The binder covers a set of β-strands, with an adjoining helix and loops, on the crossover junction endodeoxyribonuclease of Sulfolobus islandicus rod-shaped virus 1. All structures and binding outcomes here are computed estimates rather than measurements.

Target sequence: MNIRQSGKYYEYKTLEILEKNGFKALRIPVSGTGKQALPDLIATKNNTIYPIEVKSTSKDVVTVRNFQIEKLFKFCEIFNFCECHPLVTVYYKKYKIVIVYELSQDVRTKEKIKFKYGINS

The binder is a nanobody, numbered sequentially like the target, and starts as: EVQLVESGGGLVQPGGSLTLSCAASGSTFNIFQMAWYRQAPGKKRELVAGIYNDGSANYMDSVKGRFTISRDNAKNSVYLQMNSLRAEDTAVYYCTAHKMRGSDGPAHQYWGQGTLVTVSS

The two are predicted to dock like this:
């Protein structure tokens, strides 16, 4: 088993890529006793805070459950003095690329959200 | 909206070289990443090379050492220098741009129309 392929590895890989693209970012380590759900990463660029859920997949698609999305929106509720936009990032292992998906409010009513690689809008 | 125009494809002998170019136009602010993909007949699309805003690049294993991606941020253009071409490099090559979502609609990734590269003796 390749330990480099663990979830922590992809969080650090995503953080590196964000910094290469002008973000300041940090990883939030998991608290064993915390009552509040926290994002995997926090990033900032310009006057905006981005709470981030990090995913990786060996497939061309990933499904994200509502509770993972909702925790990001709830995190944003703390920051009423600046812009806050939740993100999902997906590391597509086959392609070795991170795609950044900015979430809109309408996804909060969905039980699951699918993100698929390579679809034109 | 972003338009991507590829050029530089053609017929080349094994061992030869080609340079592909891609110019992005339209609403090009916030382009996060540009990349080249290819699709050979009967095969799925695959990432060939990607490049971030700071100029750092990644490559699929089979093209490392032969292909070089580069970027002109002022022109929002990306280039793929392909050296030591092989028959298995024959494909339609697509330029892509990934943009963080803003006010310009739901598009997350933009694709060009493709340029054909044929490597045959």

Each design mutates the best binder so far, called the parent sequence. The first combines aspartate 54 to tryptophan in the CDR2 loop with histidine 98 to tyrosine in CDR3, and the predicted effect is neutral. Neither the starting nanobody nor this more aromatic version docks reliably, so no contacts can be assigned.

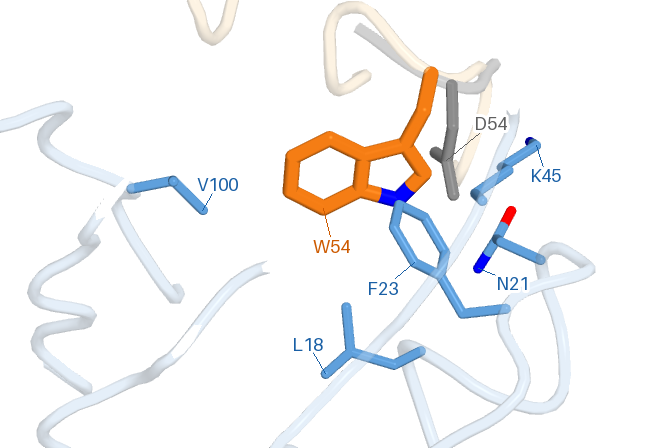
Aspartate 54 to tryptophan near target Asn21 and Phe23, with the parent overlaid on the new pose (old side chain gray, new orange, target blue). Dashes in these pictures mark polar contacts in a single prediction; a bond that most other predictions lack is treated as absent in the text.

Phenylalanine 32 to glycine in CDR1, with methionine 100 to isoleucine in CDR3, leaves the nanobody no more likely to bind, by the model. Removing a ring and adding a branched side chain leaves its placement uncertain.

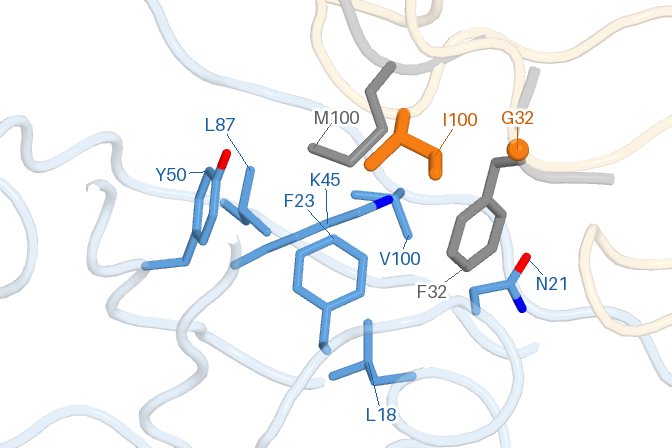
Phenylalanine 32 to glycine and methionine 100 to isoleucine, with target Asn21, Phe23 and Val100.

Glycine 102 to proline in CDR3 makes no predicted difference. Proline restricts the backbone, but no dependable binding mode emerges.

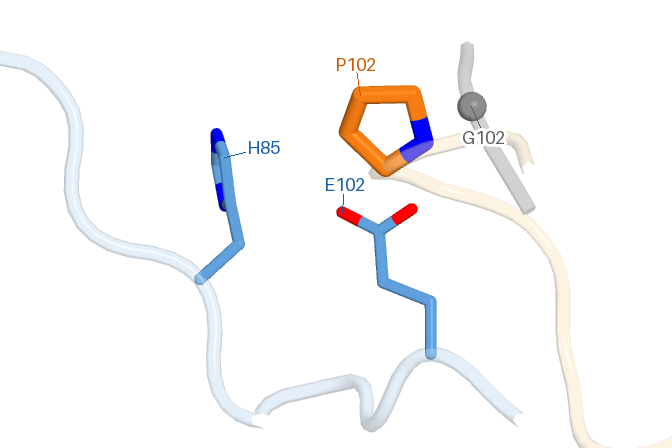
Glycine 102 to proline near target His85 and Glu102, with the parent overlaid on the new pose.

For methionine 100 to isoleucine alone, the predicted effect is nil. The shorter hydrophobic side chain leaves the interface unresolved.

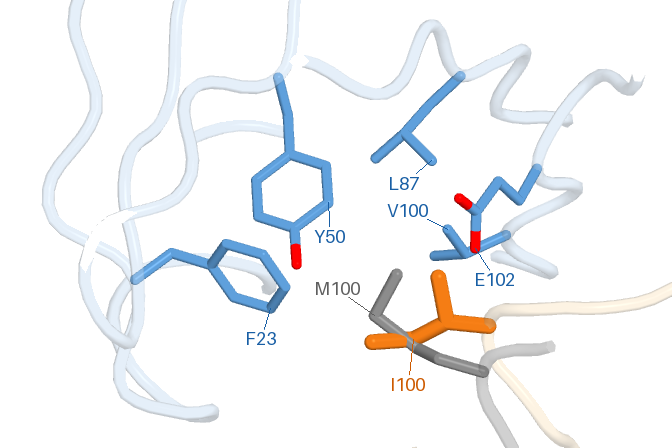
Methionine 100 to isoleucine beside target Phe23, Tyr50 and Val100.

With phenylalanine 32 to glutamine and aspartate 54 to glutamine, binding remains just as unlikely, by the model. Neutral amides in CDR1 and CDR2 yield no trustworthy contacts.

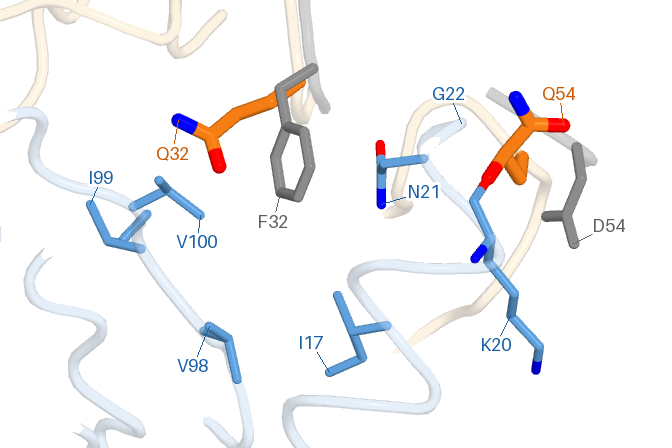
Phenylalanine 32 and aspartate 54 to glutamine, near target Ile17, Lys20 and Asn21.

Asparagine 53 to glycine in CDR2 and histidine 108 to glutamine in CDR3 together have no predicted effect. The nanobody's orientation stays in doubt.

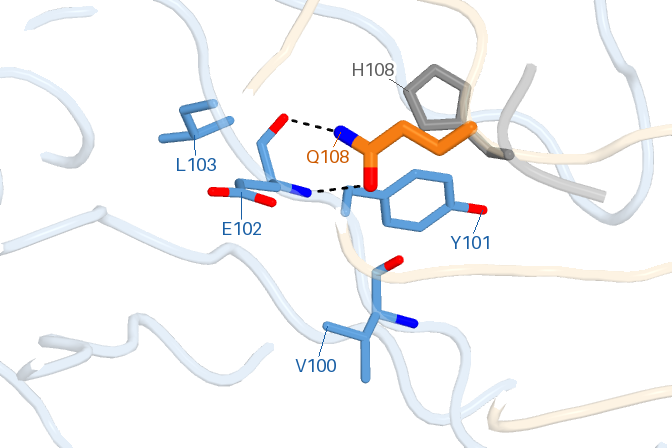
Histidine 108 to glutamine near target Tyr101 and Glu102.

Mutating asparagine 53 to arginine leaves the prediction equally poor. The added positive charge does not settle the binder on a site, and the starting sequence remains the parent.

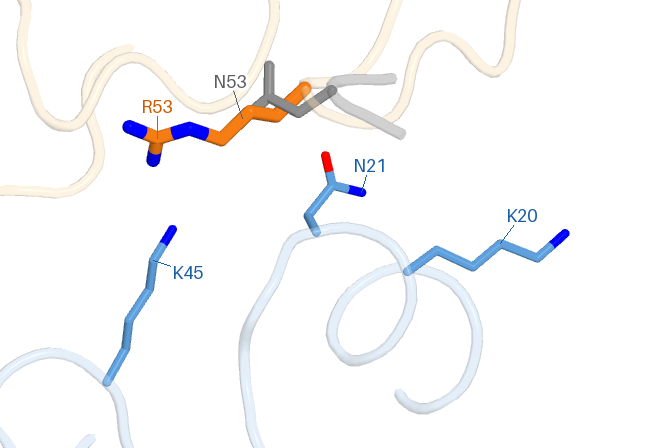
Asparagine 53 to arginine with target Lys20, Asn21 and Lys45.

Glutamine 33 to phenylalanine in CDR1, with glycine 102 to proline, makes the nanobody far more likely to bind, by the model. A defined interface appears, with binder Phe33 lying against target Ile97, Ile99 and Tyr117, while binder Pro102 only grazes target Glu102. This hydrophobic patch on the strands plausibly suits a phenyl ring better than a polar amide. Since the proline alone changes nothing, Phe33 appears decisive, although it is not tested without the proline. Both mutations enter the parent sequence.

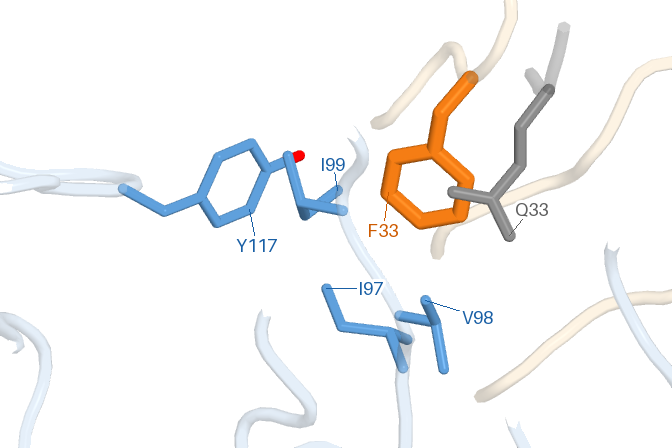
Glutamine 33 to phenylalanine with target Ile97, Ile99 and Tyr117.

For phenylalanine 33 to tryptophan, the predicted effect is strongly negative. The packing against target Ile97, Ile99 and Tyr117 gives way to an undefined complex, suggesting that the larger indole does not fit the patch. The binder keeps Phe33.

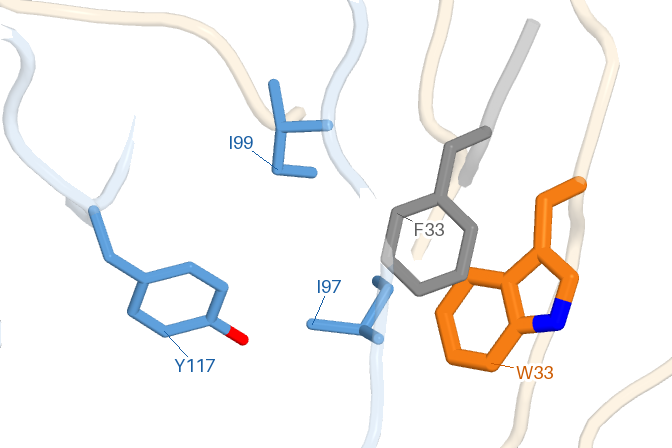
Phenylalanine 33 to tryptophan with target Ile97, Ile99 and Tyr117.

A design with histidine 98 to tryptophan and proline 102 to asparagine is about as likely to bind as its parent, by the model. Binder Trp98 still rests on target Ile99 and Tyr101 and reaches Tyr117, but loses histidine's hydrogen bond to the target Val100 backbone. Binder Asn102 replaces proline's marginal contact with hydrogen bonds to target His85 and, through its backbone, Glu102. Elsewhere, binder Met100 leaves target Phe23 and Tyr50. Gains and losses may cancel, and neither mutation is kept.

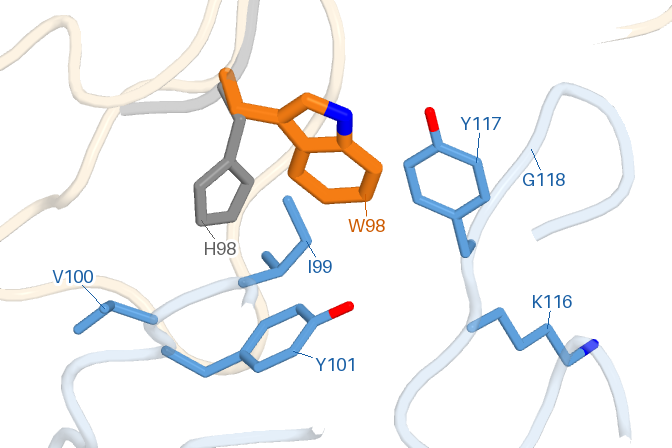
Histidine 98 to tryptophan among target Ile99, Val100, Tyr101 and Tyr117.

Pairing phenylalanine 32 to threonine with methionine 100 to phenylalanine has a large negative predicted effect. In the parent, binder Phe32 covers target Ile17, Asn21 and Val100, while binder Met100 contacts target Phe23, Tyr50 and Val100. The mutant cannot be placed reliably. Threonine may be too small or the new ring too bulky, but the pair does not separate these causes, and the parent stands.

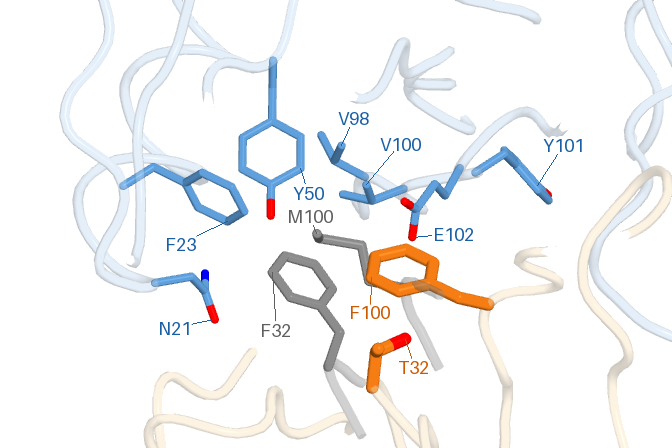
Phenylalanine 32 to threonine and methionine 100 to phenylalanine, around target Asn21, Phe23 and Val100.

Serine 56 to threonine in CDR2, with methionine 100 to isoleucine, makes binding more likely, by the model. Binder Thr56 brushes target Lys20, where serine has no consistent partner. Binder Ile100 gives up target Phe23 and Tyr50 but stays on Val100, and now leans on target Glu102 while retaining the backbone hydrogen bond to it. Its β-branching may favor an extended backbone beside the target strand, which would matter only once the binder is anchored, given its earlier lack of effect. Neither mutation can be credited alone, and both are carried forward.

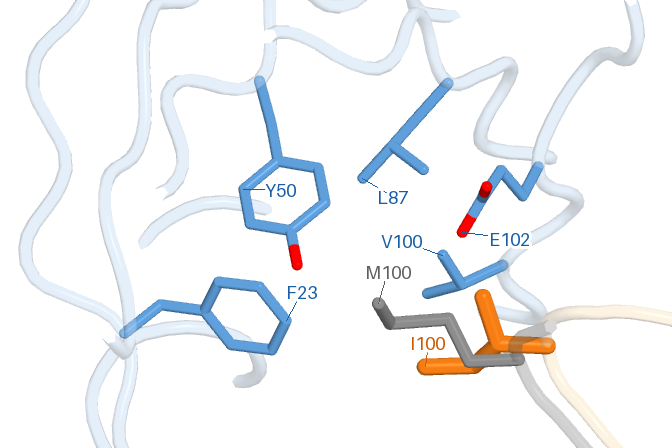
Methionine 100 to isoleucine with target Phe23, Tyr50, Val100 and Glu102.

For alanine 107 to glycine and histidine 108 to asparagine, both in CDR3, the predicted effect is slightly positive. The packing of binder His108 against target Tyr101 is lost, and binder Gly107 only skims that ring. The backbone hydrogen bond with target Glu102 moves from binder Ile100 to Ser103, and binder Arg101 loses its salt bridge to that glutamate. Binder Pro102 settles against target Glu102 and Ser104. Added flexibility may let the loop reseat, and both mutations join the parent sequence.

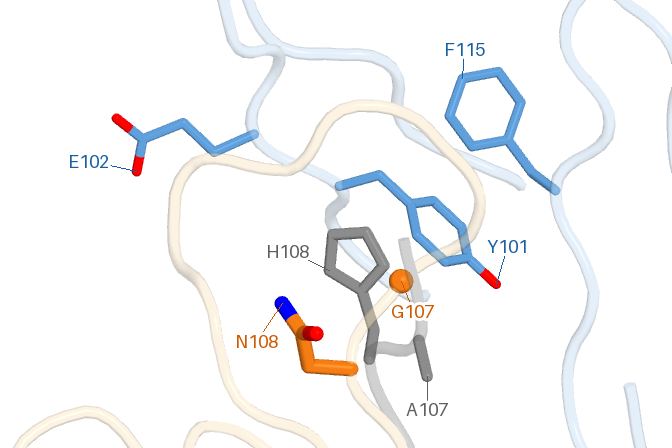
Alanine 107 to glycine and histidine 108 to asparagine, near target Tyr101, Glu102 and Phe115.

With proline 106 to serine in CDR3, the nanobody is more likely to bind, by the model. Proline makes only glancing contact with target Lys114 and serine has no lasting contact, so local interactions do not explain the gain. Farther away, binder Phe32 gains packing against target Ile17, and binder Asp54 gains a hydrogen bond to target Asn21. A freer CDR3 may let the other loops sit better on the helix. The serine is retained.

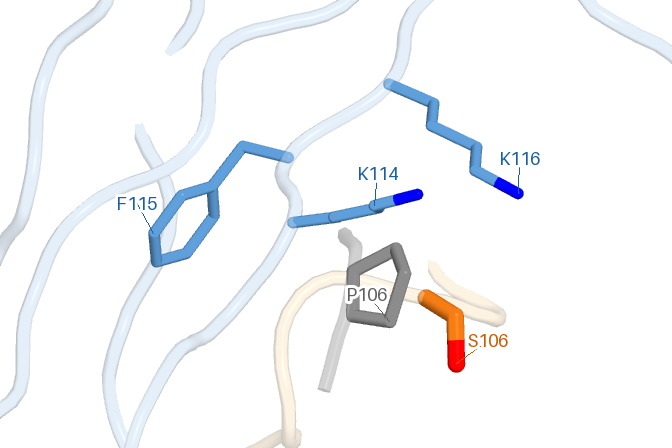
Proline 106 to serine beside target Lys114, Phe115 and Lys116.

Isoleucine 100 to methionine, with asparagine 108 to arginine, makes binding far less likely, by the model. Binder Met100 reaches beyond target Val100 to Phe23, Tyr50 and Leu87 and restores its backbone bond with target Glu102. Binder Arg108 loses asparagine's faint contact with target Tyr101. Although the framework gains contacts, binder Phe32 leaves target Ile17, and binder Asp54 loses its packing on target Lys20 and a hydrogen bond to Asn21. The looser hold on the helix may explain the drop. Methionine is tolerated in an earlier parent, and neither mutation is isolated here. Both are discarded.

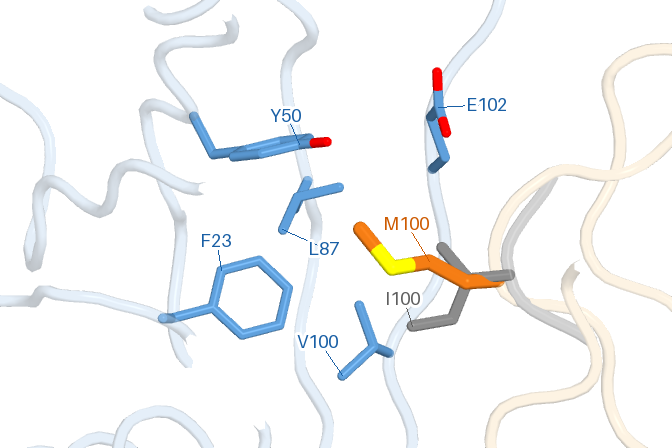
Isoleucine 100 to methionine among target Phe23, Tyr50, Leu87 and Val100.

The best design overall carries the new residues Phe33, Thr56, Ile100, Pro102, Ser106, Gly107 and Asn108. Its interface is confidently predicted, and by the model it is far more likely to bind than the start.

Final sequence: EVQLVESGGGLVQPGGSLTLSCAASGSTFNIFFMAWYRQAPGKKRELVAGIYNDGTANYMDSVKGRFTISRDNAKNSVYLQMNSLRAEDTAVYYCTAHKIRPSDGSGNQYWGQGTLVTVSS

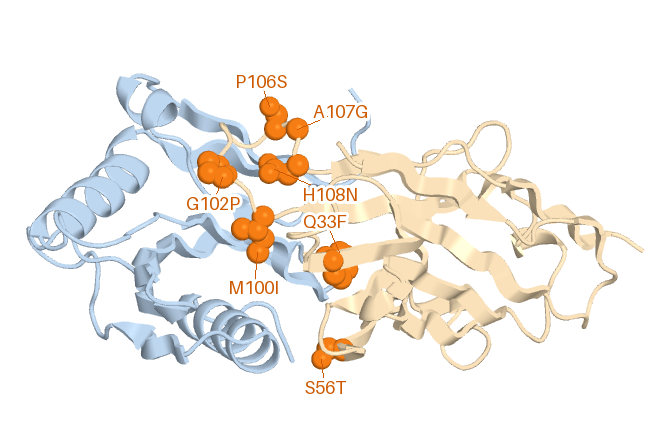
The final complex, with the target pale blue, the binder pale orange and the mutated side chains as orange spheres.

Against this target, the predictions favor a phenyl ring at binder position 33, seated on target Ile97, Ile99 and Tyr117. Along the strands, they favor a compact hydrophobic residue such as binder Ile100 on target Val100, and accept histidine or tryptophan at binder position 98 over target Ile99 and Tyr101. Binder Tyr52, Asn58, His98, Ser103 and Gln109 hydrogen-bond to the target backbone. On the helix, the preferred arrangement places the binder's aromatic Phe32 against target Ile17 and its polar Asp54 against target Asn21. Binder framework residues Tyr37 and Leu47 flank target Tyr117, and binder Asp104 forms a salt bridge with target Lys110. Small residues are favored at binder positions 106 to 108, even with little direct contact.

The predictions disfavor glutamine or tryptophan at binder position 33, Thr32 paired with Phe100, and Met100 paired with Arg108. Extra contacts at one position do not by themselves make a design more likely to bind, by the model.